Side-chain edits to a nanobody directed at a DUF6894 protein

Target, a DUF6894 domain-containing protein from Sphingomonadales: MARYNIELRTESRVSETLQVEKADLTELRIEVARFVGDLLKDHANQIWIDEDWRVDVTDQTGLILYVMQITATNSAATAPLRR

Starting nanobody (VHH): QVQLQESGGGLVQAGGSLRLSCAASGSTSSIIERDWDRQAPGKQRELVATIKKDGSTNYADSVKGRFTISRDNAKNTVYLQMNSLKPEDTAVYYCNASVPYRNSYKLTYWGQGTQVTVSS

Structure prediction before any mutation:
Amino acid sequence: MARYNIELRTESRVSETLQVEKADLTELRIEVARFVGDLLKDHANQIWIDEDWRVDVTDQTGLILYVMQITATNSAATAPLRR
Amino acid sequence: QVQLQESGGGLVQAGGSLRLSCAASGSTSSIIERDWDRQAPGKQRELVATIKKDGSTNYADSVKGRFTISRDNAKNTVYLQMNSLKPEDTAVYYCNASVPYRNSYKLTYWGQGTQVTVSS
């Protein structure tokens, strides 16, 4: 079992960090996806405001193992001339 | 869901003192731990002080005897009293609060940070 950090970054700053313990990296990636699902559910409108979320997964030494990016943007059909 | 607001940062001479505050709002009843971390430019964020729900505290070796974490439960606020400040204490100081998540995990919310600058 090893300890990992799953860190949500928005444009402005780090906002949330989840600490997990997992035995293998496949299970770790599944937990990252579950956490991102919870973030999208709990902050359903915020991704449209921020447009980009970056999730960094690091080990105990701070080495980045995985990155997940989530992007939401309006098409030309719904975009105003400014945001 | 916890929102955190730091205050009390600023410029101070070496040997001086400064008191940081961190007010918590939102779903604060589930908080099990409040921490102060700091990050100097080009350095990794490091834990400075911890206060747990039961009142127990821990400190980084570099600040022991100089810094004190305390809590005002009525105001949902934690403080960091920083005495005998040194130039190497210069950093952005972040407060955070941790809650249980999915039974056994720890979810941590972060404040925006407050700058502390110690001049020599």

The site comprises a target strand, Ser15 to Val20, and a neighbouring helical surface bearing Glu31, Arg34, Phe35, Asp38 and Asp42. Target Leu18, Val20 and Phe35 form a hydrophobic patch among the charged residues. In the starting design, Lys106 and Thr108 of the binder's CDR3 loop and Trp110 of its framework pair with the strand through backbone hydrogen bonds, while other CDR3 side chains cover the patch. Numbering is sequential along each chain and follows no antibody scheme. All structures and binding effects described here are computed, not measured.

1. Against the target, the Thr108Val form is predicted to perform far worse than the starting design. Binder Thr108 makes a backbone hydrogen bond with target Thr17, whereas the valine variant cannot be placed reliably on the target. Valine is similar in size but has a methyl in place of the hydroxyl, so the hydroxyl may matter, although the backbone contact does not explain why. The starting sequence remains the working design.

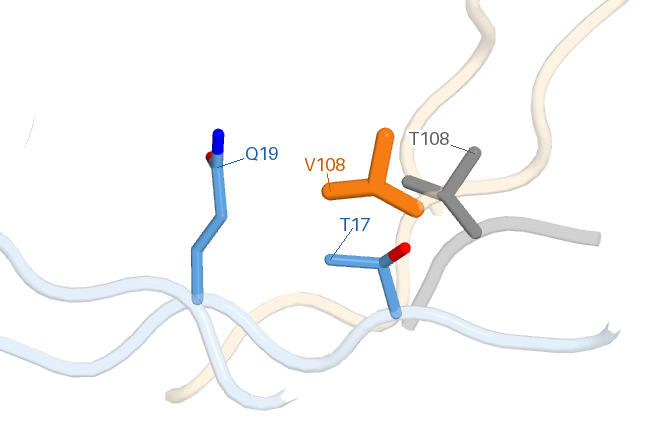
Thr108Val is shown with target Thr17 and Gln19; in the close-ups, the old side chain is gray, the new one orange and the target's residues blue. Only one of the repeated predictions is pictured each time, with dashes for its possible hydrogen bonds; the text goes by what most predictions agree on, which may be fewer bonds.

2. Introduced into the working design, Lys106Trp produces a large loss in predicted binding. The backbone of binder Lys106 pairs with that of target Gln19, and with tryptophan no dependable arrangement of the complex emerges. A rigid indole may be harder to fit beside the paired strands than a flexible lysine. The edit is dropped.

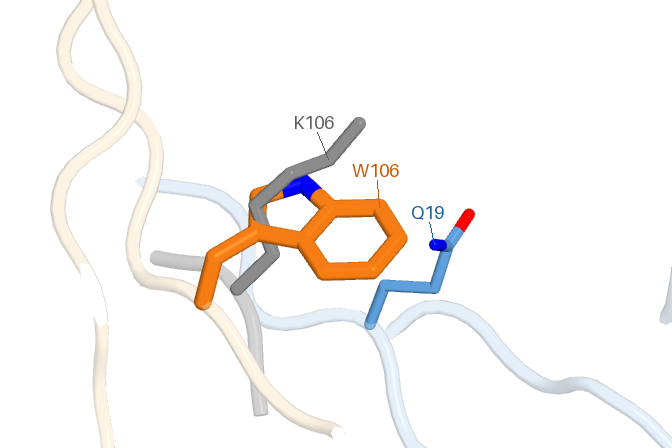
Lys106Trp is shown with target Gln19, with the variant laid onto the earlier design's pose.

3. Tyr105Ser is a gain for predicted binding. Binder Tyr105 lies against target Val20 and Glu31 and hydrogen-bonds to Lys22. Serine gives up the Glu31 and Lys22 contacts and sits against target Leu18 and Val20, while binder Gly111 gains a backbone hydrogen bond to target Arg13. The smaller side chain plausibly lets CDR3 settle more easily along the strand. This variant becomes the working design.

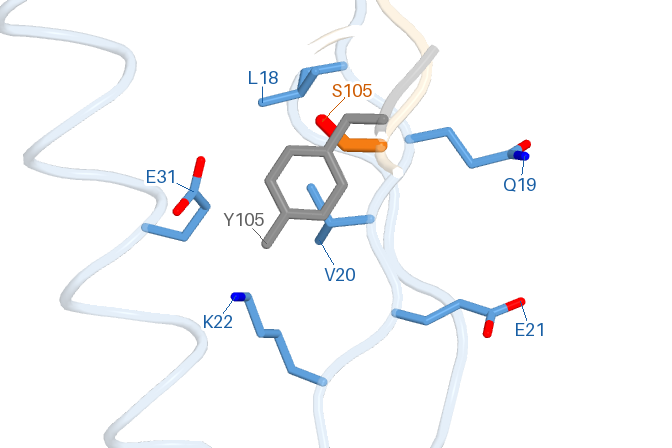
Tyr105Ser is shown with target Leu18, Val20, Lys22 and Glu31.

4. The Ser105Phe form is computed to perform far worse than the working design. Where serine touches target Leu18 and Val20, phenylalanine reaches Ile6, Val20, Glu31, Val32 and Phe35, and the binder changes position. Binder Asp35 and Asp37 gain salt bridges to target Arg3, but those from binder Arg45 to target Glu7 and from binder Arg102 to target Glu31 disappear, as does the hydrogen bond from binder Tyr101 to target Asp38. Accommodating the ring appears to cost more than its hydrophobic contacts return. Ser105 stays.

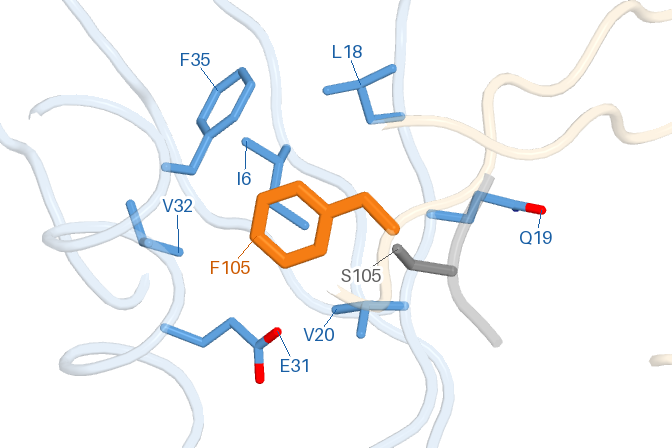
Ser105Phe is shown with target Ile6, Leu18, Val20, Glu31, Val32 and Phe35.

5. Introduced into the working design, Asn103Asp produces a gain in modelled binding. Binder Asn103 only grazes target Lys22 and Glu31. Aspartate, similar in shape but negatively charged, forms a salt bridge with Lys22, which may outweigh its proximity to the like-charged Glu31. Elsewhere, binder Arg102 gains contact with target Arg34, and binder Trp110 and Gly111 lose their backbone hydrogen bonds to target Arg13. The edit is carried forward.

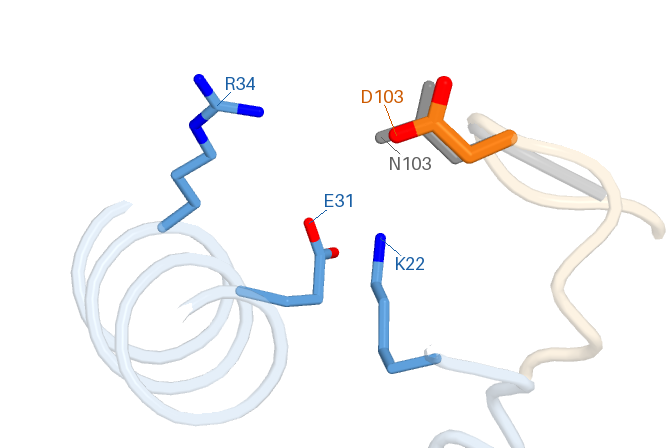
Asn103Asp is shown with target Lys22, Glu31 and Arg34.

6. Asp103Gln is a loss for predicted binding. The salt bridge from binder Asp103 to target Lys22 gives way to a marginal contact. Glutamine removes the like-charge pairing with target Glu31, but that relief seems not to compensate. Both neutral amides fare worse than aspartate, which suggests that negative charge is useful here. Asp103 stays.

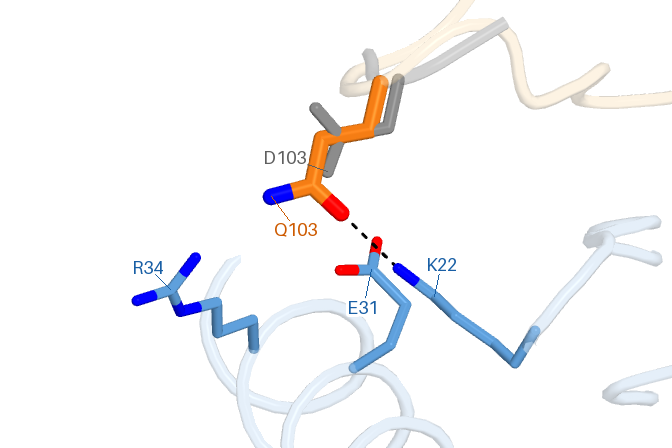
Asp103Gln is shown with target Lys22, Glu31 and Arg34.

7. Against the target, the Leu107Arg form is predicted to perform better than the working design. Binder Leu107 rests on target Leu18 and Phe35. Arginine keeps the Phe35 contact and adds salt bridges to target Glu16 on the strand and Asp42 on the helical surface, while binder Trp110 gains packing against target Thr17. Arginine probably suits this edge of the patch because its hydrocarbon stem covers nonpolar surface as its charged tip reaches the acids. The edit joins the working design.

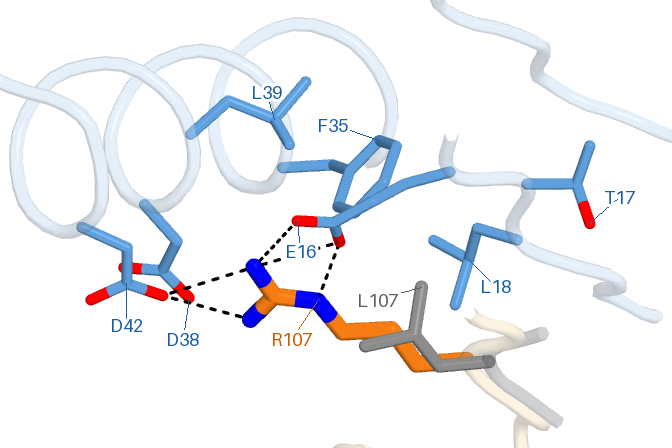
Leu107Arg is shown with target Glu16, Leu18, Phe35 and Asp42.

8. Introduced into the working design that now carries Asp103 and Arg107, Ser105Phe produces a large loss in predicted binding. Serine fits against target Leu18 and Val20, whereas the phenylalanine variant has no well-defined placement. The intervening edits do not rescue the ring, consistent with limited room at this position. Ser105 is retained.

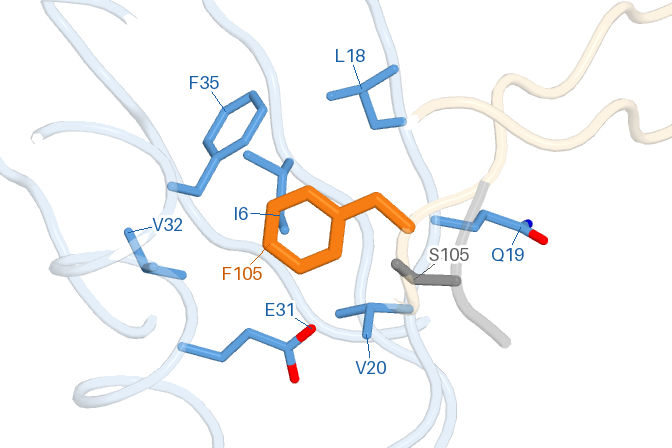
Ser105Phe is shown among target Ile6, Leu18, Val20, Glu31, Val32 and Phe35.

9. Tyr101Phe is a gain for computed binding. Binder Tyr101 contacts target Leu18 and Phe35 and hydrogen-bonds to Asp38; phenylalanine, lacking the hydroxyl, lies against Leu18 and Asp38. Binder Arg107 gains contact with target Leu18, while binder Asp103 loses its salt bridge to target Lys22. Better packing around Leu18, or a lower cost of removing water from the ring, may offset the lost polar contacts, although the contacts alone do not settle this. The edit is carried forward.

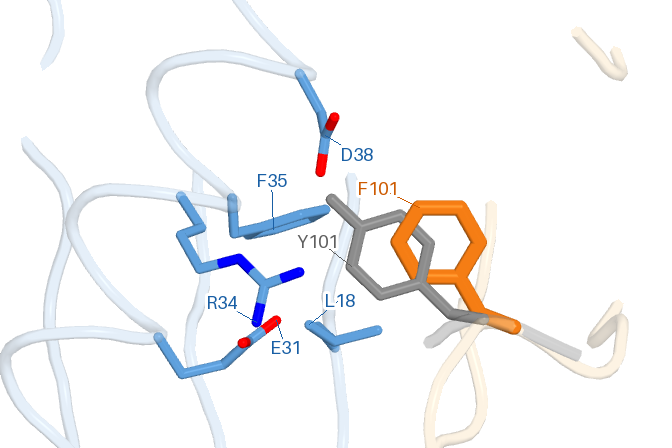
Tyr101Phe is shown with target Leu18, Phe35 and Asp38.

10. The Arg107Asn form is expected to perform far worse than the working design. Binder Arg107 bridges target Glu16 and Asp42 while lying across Leu18 and Phe35, and the asparagine variant yields no trustworthy complex. A short, neutral amide presumably supplies neither the reach and charge for the acids nor the nonpolar surface for the patch. Arg107 stays.

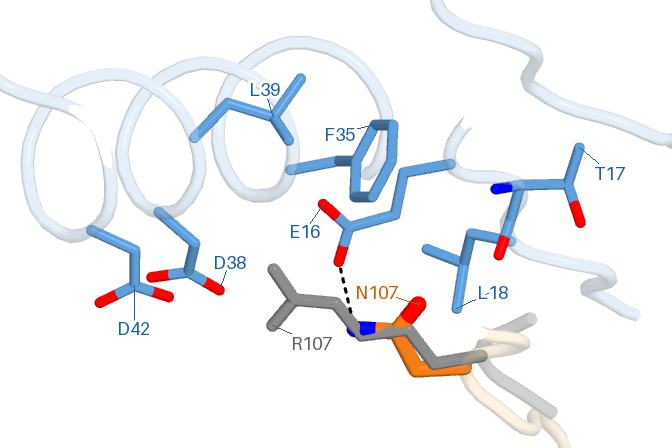
Arg107Asn is shown with target Glu16, Leu18, Phe35 and Asp42.

11. Introduced into the working design, Ser105Arg produces a large loss in modelled binding. Arginine keeps serine's contacts with target Leu18 and Val20 and adds a salt bridge to Glu31, but it brings positive charge close to Lys22. Although binder Trp110 gains contact with target Val14, packing is lost between binder Arg102 and target Arg34 and between binder Arg107 and target Leu18. Together with the tyrosine and phenylalanine results, this suggests that bulk here disturbs neighbouring contacts. The edit is dropped.

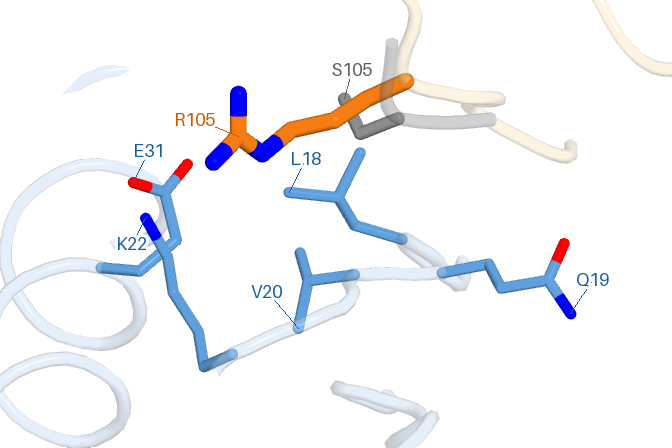
Ser105Arg is shown with target Leu18, Val20, Lys22 and Glu31.

12. Thr108Asn is a large loss for predicted binding. Asparagine preserves the backbone hydrogen bond to target Thr17 and adds further hydrogen bonding and packing with that residue, so the contacts do not explain the result. One possibility is that the position needs both threonine's strand-favoring branched shape and its polarity, since valine offers only the former and asparagine only the latter. Thr108 stays.

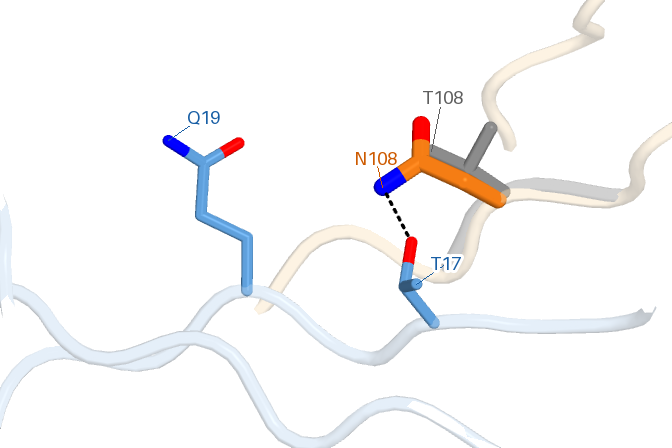
Thr108Asn is shown with target Thr17 and Gln19.

13. Against the target, the Arg102Gln form is predicted to perform far worse than the working design. Binder Arg102 forms salt bridges with target Glu31 and Asp38 while resting against the like-charged Arg34; glutamine merely touches Glu31. Binder Phe101 gains contact with target Phe35 and binder Ser105 a hydrogen bond to target Glu31, but binder Arg107 leaves target Leu18. The missing salt bridges are the likeliest cause of the loss, and Arg102 is retained.

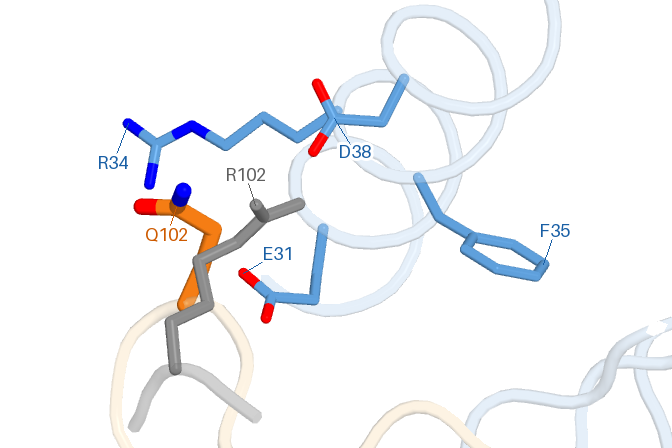
Arg102Gln is shown with target Glu31, Arg34, Phe35 and Asp38.

14. Introduced into the working design, Tyr109His produces essentially no net change in predicted binding. Either ring lies against target Glu16, which suggests that a flat side chain serves here without tyrosine's particular size or hydroxyl. The working design keeps Tyr109.

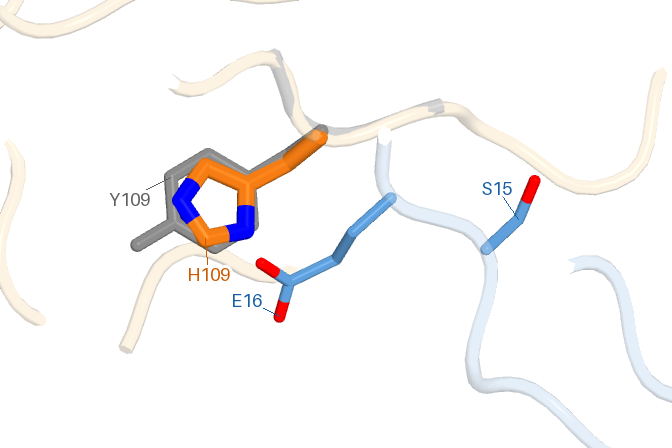
Tyr109His is shown with target Ser15 and Glu16.

15. Phe101Ile is a large loss for computed binding. Binder Phe101 spans target Leu18 and Asp38, whereas isoleucine reaches only Leu18, and binder Ser105 loses its own contact with that leucine. Since tyrosine also reaches from the strand to the helical surface, the length and flat shape of an aromatic side chain seem to matter beyond hydrophobicity alone. Phe101 stays.

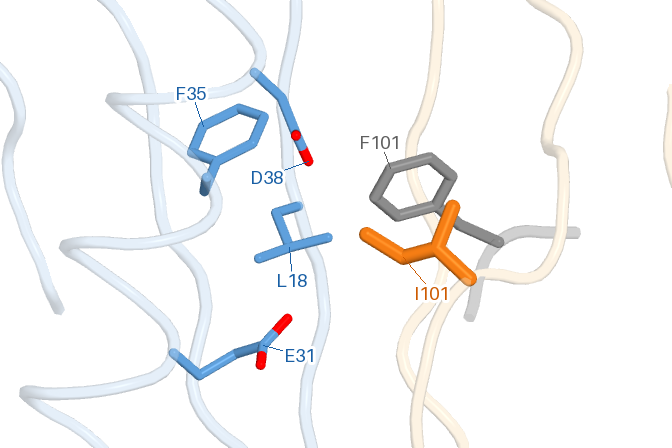
Phe101Ile is shown with target Leu18, Glu31, Phe35 and Asp38.

16. The Arg107Ala form is predicted to perform far worse than the working design. Alanine removes the charged group that pairs with target Glu16 and Asp42 and most of the stem that covers Leu18 and Phe35, and the variant's position on the target is left uncertain. As with asparagine, the result points to a need for a long side chain here. Arg107 is retained.

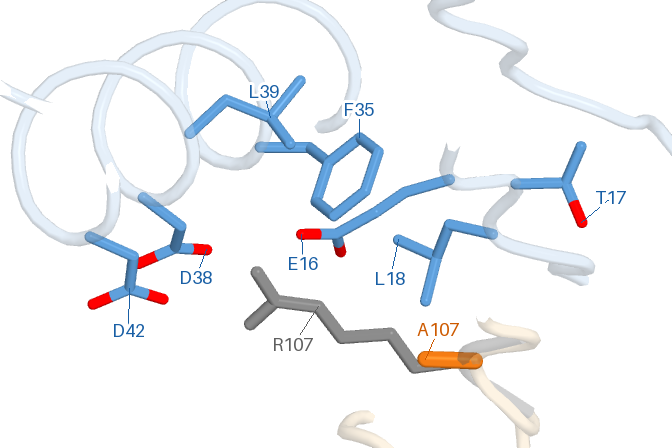
Arg107Ala is shown with target Glu16, Leu18, Phe35 and Asp42, with the variant laid onto the earlier design's pose.

The best design overall is Tyr101Phe/Asn103Asp/Tyr105Ser/Leu107Arg. It is predicted to bind far better than the starting nanobody, and its interface is modelled with confidence.

Final sequence: QVQLQESGGGLVQAGGSLRLSCAASGSTSSIIERDWDRQAPGKQRELVATIKKDGSTNYADSVKGRFTISRDNAKNTVYLQMNSLKPEDTAVYYCNASVPFRDSSKRTYWGQGTQVTVSS

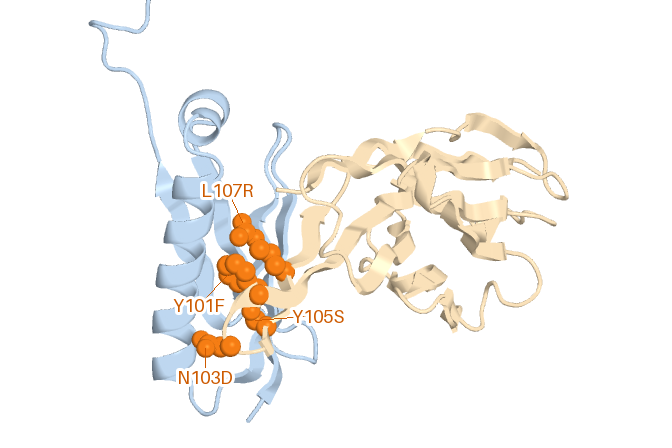
The whole final complex is shown with the target in pale blue, the binder in pale orange and the side chains that differ from the start as orange spheres.

For this target, the predictions favor a binder that pairs with the strand, covers the hydrophobic patch and meets the surrounding acids with long, positive side chains. Binder Lys106, Thr108 and Trp110 supply the backbone pairing with target Gln19, Thr17 and Ser15. Arginine is favored at binder position 102, facing target Glu31 and Asp38, and at 107, where it links target Glu16 and Asp42 while covering Leu18 and Phe35. In the framework, binder Arg45 meets target Glu7 and binder Gln112 the backbone of target Ser12, although no variant tests these positions or Trp110.

Elsewhere on the binder, the predictions favor an aromatic ring at 101, preferably phenylalanine, a small residue such as serine at 105, and threonine at 108. Aspartate is preferred to the amides at 103, although its salt bridge to target Lys22 is absent from the final model, and 109 accepts tyrosine or histidine. They disfavor bulky residues at 105, even those that add contacts, along with isoleucine at 101, glutamine at 102, tryptophan at 106, short neutral side chains at 107, and valine or asparagine at 108.